Designing a minibinder against a gene transfer agent-like protein

The target, a gene transfer agent-like protein from Methylobacteriaceae, or possibly one domain of it: MRTDTSRTAHYAEFAGRRRKFELRLGEIGELERRCGAGIGAIMLRLANHTFYGADVRETVRLGLIGGGEDLAGAEALMRYTVDGFPLSTHLQLAADILSAAVAGVEPEGNGETEGRSDAPATSPSGTAPGA

The starting binder, 70 residues long: SEARRALRRRVHEEMERRLAGNPELARRFREIFRLMEAGAEPSSFDGPDARIIALTVEVYLKLMEEEENQ

The predicted pose of the binder on its target:
């Protein structure tokens, strides 16, 4: 079983499956070009409810691409899951993707599938880096 | 640490400036910011608006920290 330790990937249910979303530097650059704004401004537009459609749609699309989806697959997913529905449905997803890309996330355990949550808790590391 | 407090102050000031036209959101931002200073993580907030505000705080902390280091 391969363990995913990415600190910039977000995992969520989308279009009937749990999918990986990740914006790396190339995807961030393209997102900013398509939205006409820096990623911090995009994020604030989401929080302030002044977002444009591209802020949500392109974040999700490019997140899928950075997470491993090919271009045609990502576009098809947008057409079937986003383009026919209220953008507010995906607002939280877009915010999570952006935050993971900029501020990072705690990696999910051993990278197991999200559908299992009954794994026993293991003792956490008792030592944190100087904090 | 003084550097971290200075960063938090800068982010707070920037967000106040950007949210000047939306006093209700600015008030919620201040409350969320205060809770995060006390240790709350974005994942601990219930409700979509509160969580998005918390995520925005983390994004701005990271972005403005990176500006200082360049």
């Amino acid at each position: 079983m391969r363990t995913d330790t990415s600190r910039t990937a977000h995992y969520a249910e989308f279009a009937g499956r749990r999918r990986k979303f990740e914006l790396r530097l190339g995807e961030i650059g393209e997102l900013e070009r398509r939205c006409g704004a820096g990623i911090g401004a995009i994020m604030l537009r989401l929080a302030n409810h002044t977002f444009y459609g591209a802020d949500v749609r392109e974040t999700v699309r490019l997140g899928l691409i950075g997470g491993g989806e090919d271009l045609a697959g990502a576009e098809a997913l947008m057409r079937y899951t986003v383009d026919g529905f209220p953008l507010s449905t995906h607002l939280q997803l877009a915010a999570d993707i952006l935050s993971a890309a900029v501020a990072g996330v705690e990696p999910e355990g051993n990278g197991e599938t999200e559908g299992r949550s009954d794994a026993p808790a293991t003792s956490p590391s008792g030592t944190a880096p100087g904090a | 640490s003084e550097a971290r407090r200075a960063l938090r102050r800068r982010v707070h000031e920037e967000m106040e400036r950007r949210l000047a036209g939306n006093p209700e959101l600015a008030r919620r931002f201040r409350e969320i910011f205060r809770l995060m200073e006390a240790g709350a993580e974005p994942s601990s907030f219930d409700g979509p608006d509160a969580r998005i505000i918390a995520l925005t705080v983390e994004v701005y902390l990271k972005l403005m920290e990176e500006e200082e280091n360049q």

The site is mostly helical. The binder's third helix lays Ile52, Leu55, Thr56, Val59 and Leu63 on a largely nonpolar target surface that includes Met43, Leu44, Ala47, Ala95 and Val102. Polar contacts reach the target's Gly40, Asn48, His49 and Asp96.

All structures and outcomes here are computed predictions, untested by experiment. Each round mutates the running best, initially the starting binder, and is judged against it.

Problem 1. Tell me whether p.Leu55Lys/p.Tyr60Leu affects how the binder binds the target.

Solution. It seems to: predicted binding weakens sharply. In the third helix, Leu55 packs against the target's Ala95, Asp96 and Ser99, while Tyr60 hydrogen-bonds to the backbone of target Gly40. Lysine brings charge to a packing position, and leucine cannot make that bond. The variant has no reliable pose, and either mutation could be responsible.

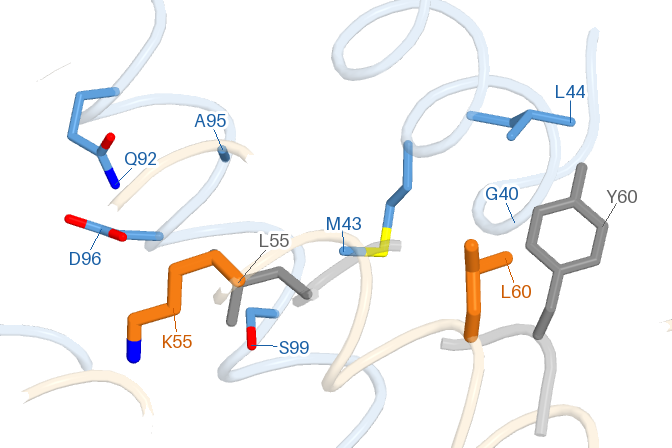
p.Leu55Lys/p.Tyr60Leu near target Gly40, Ala95, Asp96 and Ser99, with old side chains gray, new ones orange and target residues blue. Dashes in these pictures mark polar contacts in a single prediction; only those that persist from model to model count as bonds in the text.

Problem 2. Is the effect of p.Met15Glu/p.Glu58Asp on affinity positive, negative, or null?

Solution. Strongly negative, by prediction. Met15, in the first helix, grazes target Leu44, and Glu58, in the third, grazes target Ala103. The variant cannot be placed with confidence. Charge beside a leucine may be costly, and aspartate suits helices less than glutamate does.

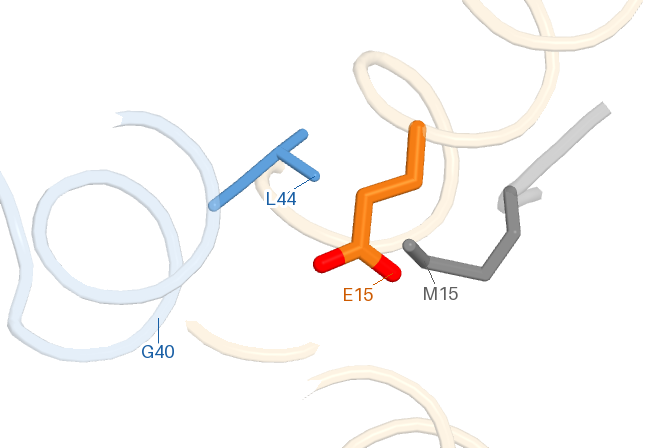
p.Met15Glu overlaid on the earlier pose, near target Gly40 and Leu44.

Problem 3. Indicate whether p.Leu55Gln/p.Val59Glu raises, lowers, or preserves binding to the target.

Solution. It lowers predicted binding greatly. Val59, a turn beyond Leu55, nestles against the target's Met43, Ser99 and Val102. Both replacements are polar and would pay to shed water there, which may be why no dependable pose emerges.

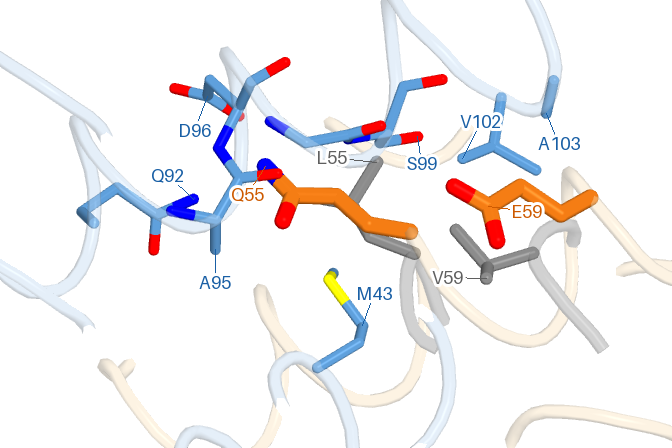
p.Leu55Gln/p.Val59Glu overlaid on the earlier pose, near target Met43, Ala95, Ser99 and Val102.

Problem 4. Gain, loss or no change from p.Arg51Lys?

Solution. A large predicted loss. Arg51, early in the third helix, rests on target Gln92 and forms a salt bridge with target Asp96. Lysine keeps the charge, yet the pose becomes uncertain. Arginine's reach and broad hydrogen-bonding tip may matter in this arrangement.

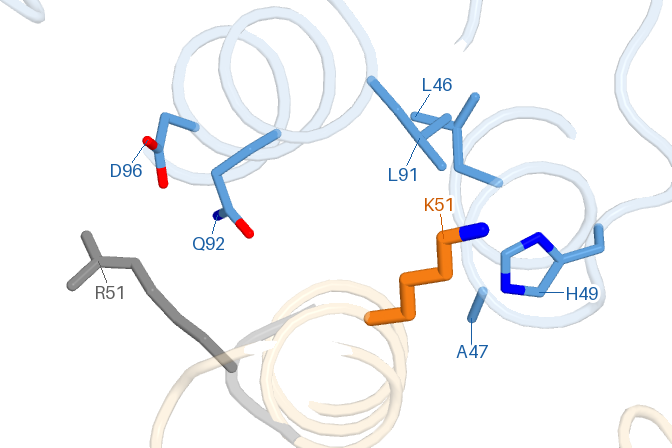
p.Arg51Lys overlaid on the earlier pose, near target Gln92 and Asp96.

Problem 5. Does p.Val59Ile compromise recognition of the target?

Solution. Yes, predicted recognition suffers badly. Isoleucine adds just one carbon, but the model no longer settles on a pose. The space valine fills among target Met43, Ser99 and Val102 is probably tight.

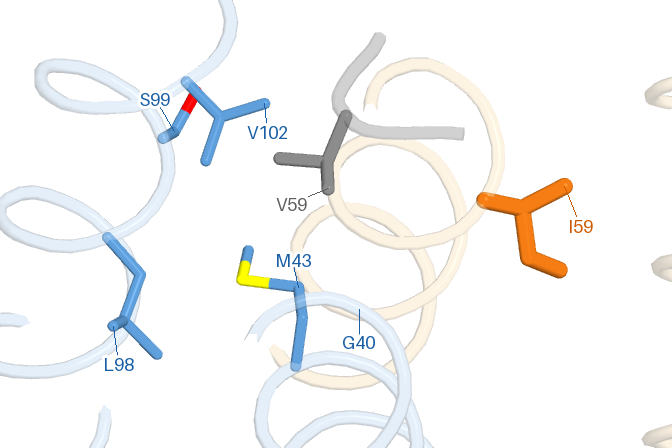
p.Val59Ile overlaid on the earlier pose, near target Met43, Ser99 and Val102.

Problem 6. Tell me whether p.Tyr60Leu alone affects binding.

Solution. It seems to: modelled binding weakens. Leucine lacks the ring and hydroxyl that tyrosine presents to target Gly40, and the placement is unreliable. The setback is smaller than in round 1, suggesting that Lys55 added harm there.

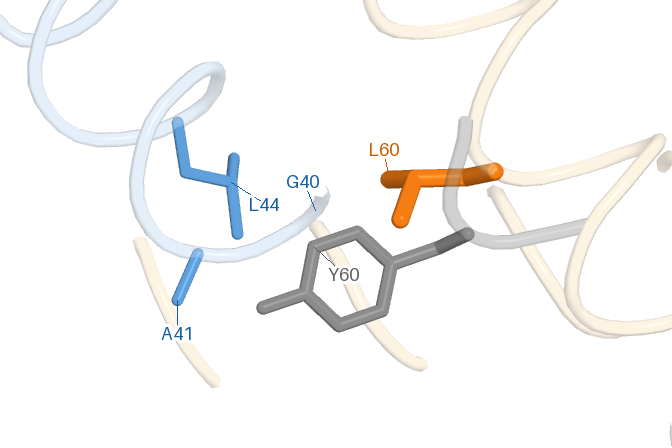
p.Tyr60Leu near target Gly40, Ala41 and Leu44.

Problem 7. Is the effect of p.Leu55Tyr/p.Leu63Val positive, negative, or null?

Solution. Predicted affinity takes a strongly negative turn, with no trustworthy pose. Tyrosine may crowd the target's Ala95 and Ser99, while valine may fall short of target Val102, which Leu63 covers late in the third helix. The two effects cannot be separated.

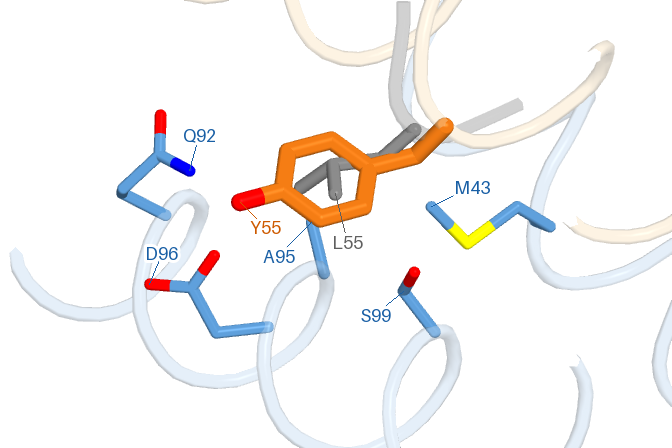
p.Leu55Tyr overlaid on the earlier pose, near target Ala95, Asp96 and Ser99.

Problem 8. Indicate whether p.Leu19Phe/p.Leu25Phe raises, lowers, or preserves binding.

Solution. It lowers computed binding steeply. Leu19, in the first helix, brushes target Leu44 and Asn48, and Leu25, in the second, leans on that same asparagine. Two rigid rings may overfill this corner, though without a firm pose that remains a guess.

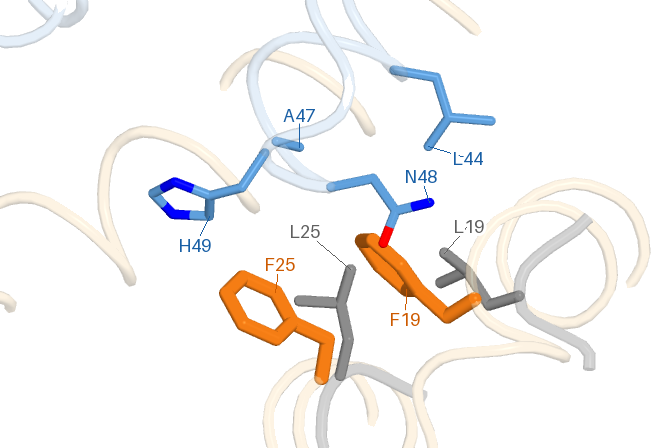
p.Leu19Phe/p.Leu25Phe overlaid on the earlier pose, near target Leu44 and Asn48.

Problem 9. Gain, loss or no change from p.Leu25Lys/p.Val59Leu?

Solution. A heavy predicted loss, leaving the pose unresolved. Lysine puts charge where Leu25 meets target Asn48, and leucine enlarges position 59 beside target Met43. The latter fits the tight space inferred in round 5, but either could be at fault.

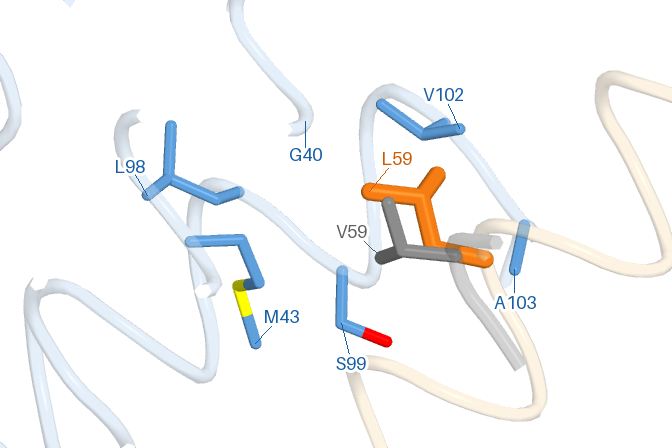
p.Val59Leu overlaid on the earlier pose, near target Met43, Ser99 and Val102.

Problem 10. Does p.Glu58Leu compromise recognition of the target?

Solution. No, predicted recognition improves greatly, and this becomes the running best. Leucine only skims target Ala103, as glutamate did, so the contacts do not explain the gain. Leucine may steady the third helix or remove an awkward charge from the edge of a nonpolar patch.

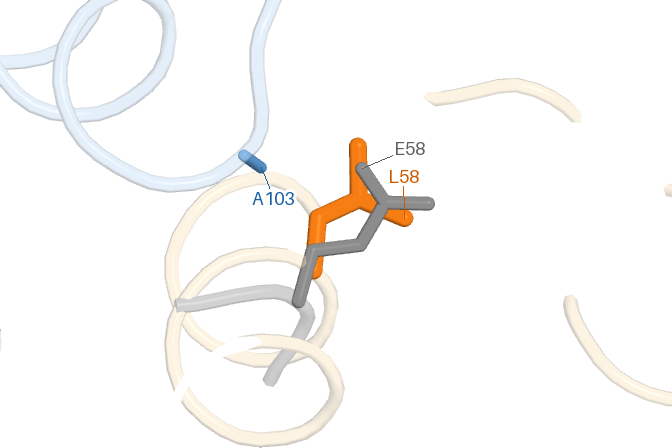
p.Glu58Leu near target Ala103.

Problem 11. Tell me whether p.Asp49Phe/p.Lys62Tyr affects binding.

Solution. It seems to: predicted binding falls sharply, and no convincing pose remains. Toward opposite ends of the third helix, Asp49 hydrogen-bonds to target His49 and Lys62 lies across target Val102 and Ala103. Phenylalanine cannot keep that bond, and either ring may fit poorly.

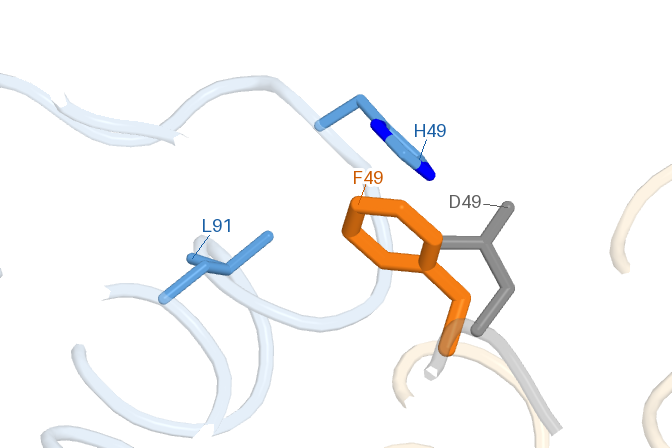
p.Asp49Phe overlaid on the earlier pose, near target His49 and Leu91.

Problem 12. Is the effect of p.Glu41Arg/p.Gly47Ser positive, negative, or null?

Solution. Positive for predicted affinity, and both mutations join the running best. These loop positions make no lasting target contact before or after, so the benefit is presumably indirect. The pose shifts, and binder Arg51 gives up its salt bridge to target Asp96, which is evidently dispensable in this arrangement.

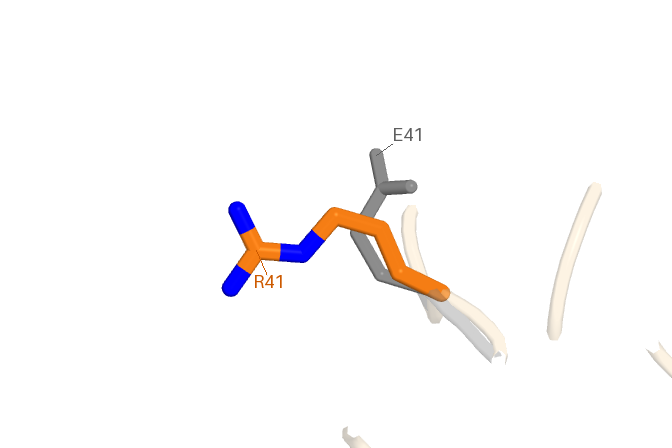
p.Glu41Arg, with the old binder overlaid on the new pose and no target residue near enough to draw.

Problem 13. Indicate whether p.Arg18Gln/p.Arg28Leu raises, lowers, or preserves binding.

Solution. It raises predicted binding, and both are carried forward. Gln18 packs on target Leu44 as arginine did, while position 28, in the second helix, stays clear of the interface. The pose shifts again, bringing in more of the first helix: Arg4 hydrogen-bonds to the backbone of target Ala101, Leu7 meets target Ile28, and Arg10 forms a salt bridge with target Glu32. These gains apparently outweigh the loss of binder Asn22's bond to target Asn48 and of packing by Ile52 on target Leu46 and Thr56 on target Leu44. Neither mutation can be credited alone.

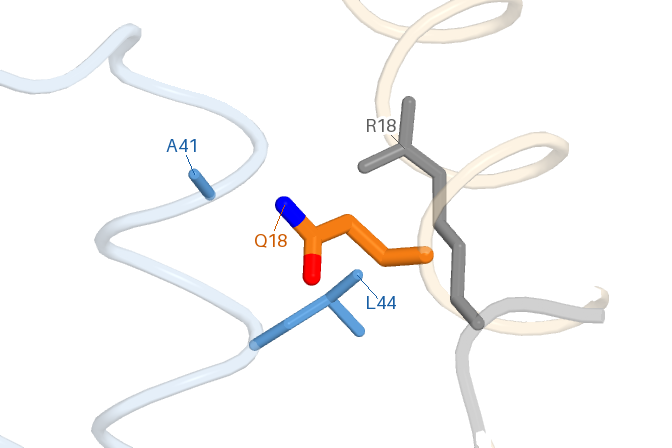
p.Arg18Gln near target Ala41 and Leu44.

Problem 14. Gain, loss or no change from p.Leu55Phe/p.Leu63Ile?

Solution. A large predicted loss. Ile63 still reaches target Val102, but Phe55 keeps only Ser99 of leucine's target partners. The binder shifts, gaining packing on target Leu46, Asn48 and His49 while losing the contacts just made by Arg4, Leu7 and Arg10. The ring may be too bulky, although Ile63 could contribute.

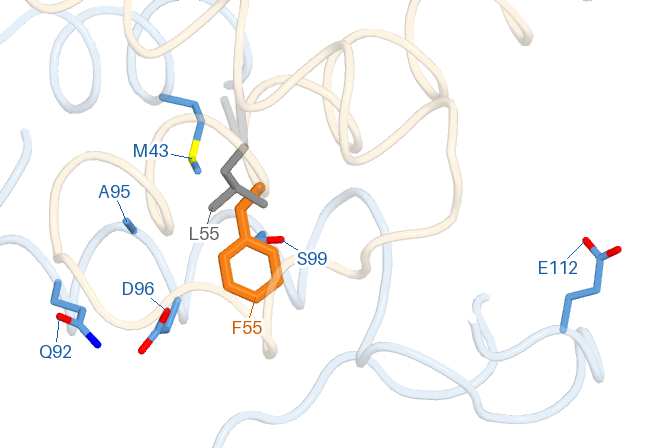
p.Leu55Phe near target Ala95, Asp96 and Ser99.

Problem 15. Does p.Phe29Val compromise recognition of the target?

Solution. No, predicted recognition is about the same, and the running best stands. Phe29, in the second helix, touches target Leu44, which the smaller valine does not steadily reach. Binder Ile52 regains target Leu46, perhaps compensating.

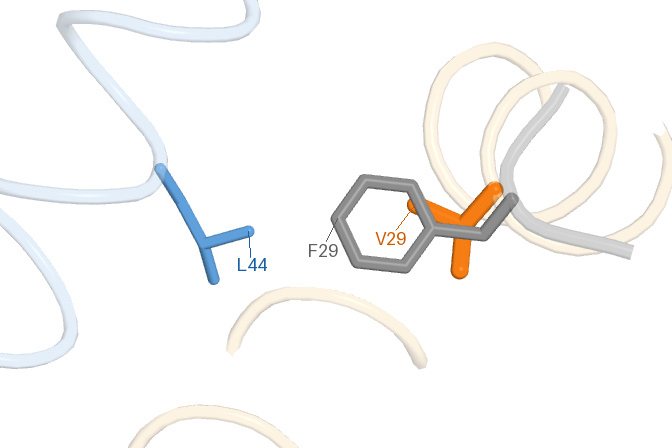
p.Phe29Val near target Leu44.

Problem 16. Tell me whether p.Leu55Ile affects binding.

Solution. It doesn't appear to in the model, and Leu55 stays. Isoleucine sits more loosely against target Gln92, Ala95, Asp96 and Ser99, while binder Ile52 again picks up target Leu46. Keeping leucine's size and nonpolar character may be enough here.

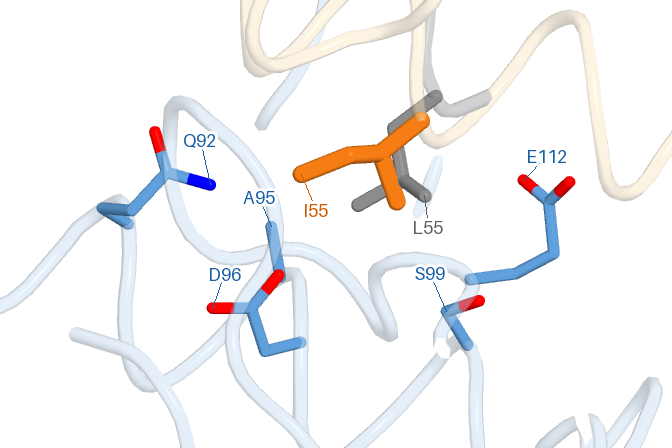
p.Leu55Ile near target Gln92, Ala95, Asp96 and Ser99.

The best design overall comes from round 13 and carries p.Arg18Gln/p.Arg28Leu/p.Glu41Arg/p.Gly47Ser/p.Glu58Leu. It is predicted to bind far better than the starting binder, with a confidently modelled interface.

Its sequence: SEARRALRRRVHEEMERQLAGNPELARLFREIFRLMEAGARPSSFDSPDARIIALTVLVYLKLMEEEENQ

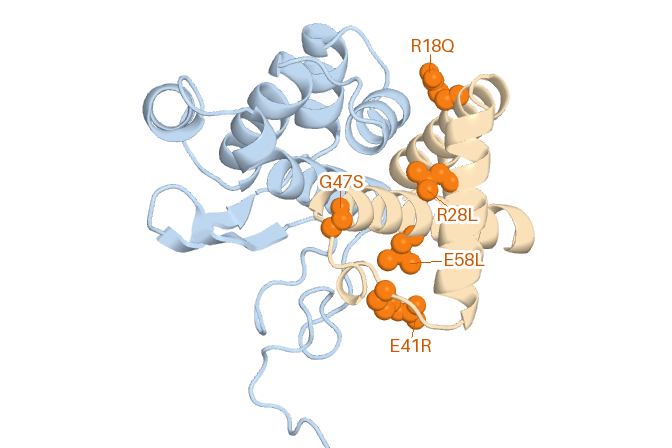
The final complex, with the target pale blue, the binder pale orange and side chains that differ from the start as orange spheres.

What does this target want? The predictions favor a nonpolar face on the binder's third helix: Ile52 against target Leu91, Gln92 and Ala95, Ile53 and Thr56 against target Ala47, and Leu63 against target Val102. At its centre they favor leucine or isoleucine at position 55 and compact valine at 59, beside target Met43. Binder Met15, Gln18 and Leu25 cover target Leu44, while Arg4, Leu7 and Arg10 extend the interface with a backbone hydrogen bond, nonpolar packing and a salt bridge.

The predictions also favor leucine over glutamate at binder position 58, and, at least in the starting pose, keeping Arg51 and Tyr60. They argue against enlarging Val59 and, less directly because those mutations came in pairs, against polar or aromatic side chains at 55 and charge at 15, 25 or 59. Every improvement leaves the central packing residues unchanged, altering only the rim or positions away from the target.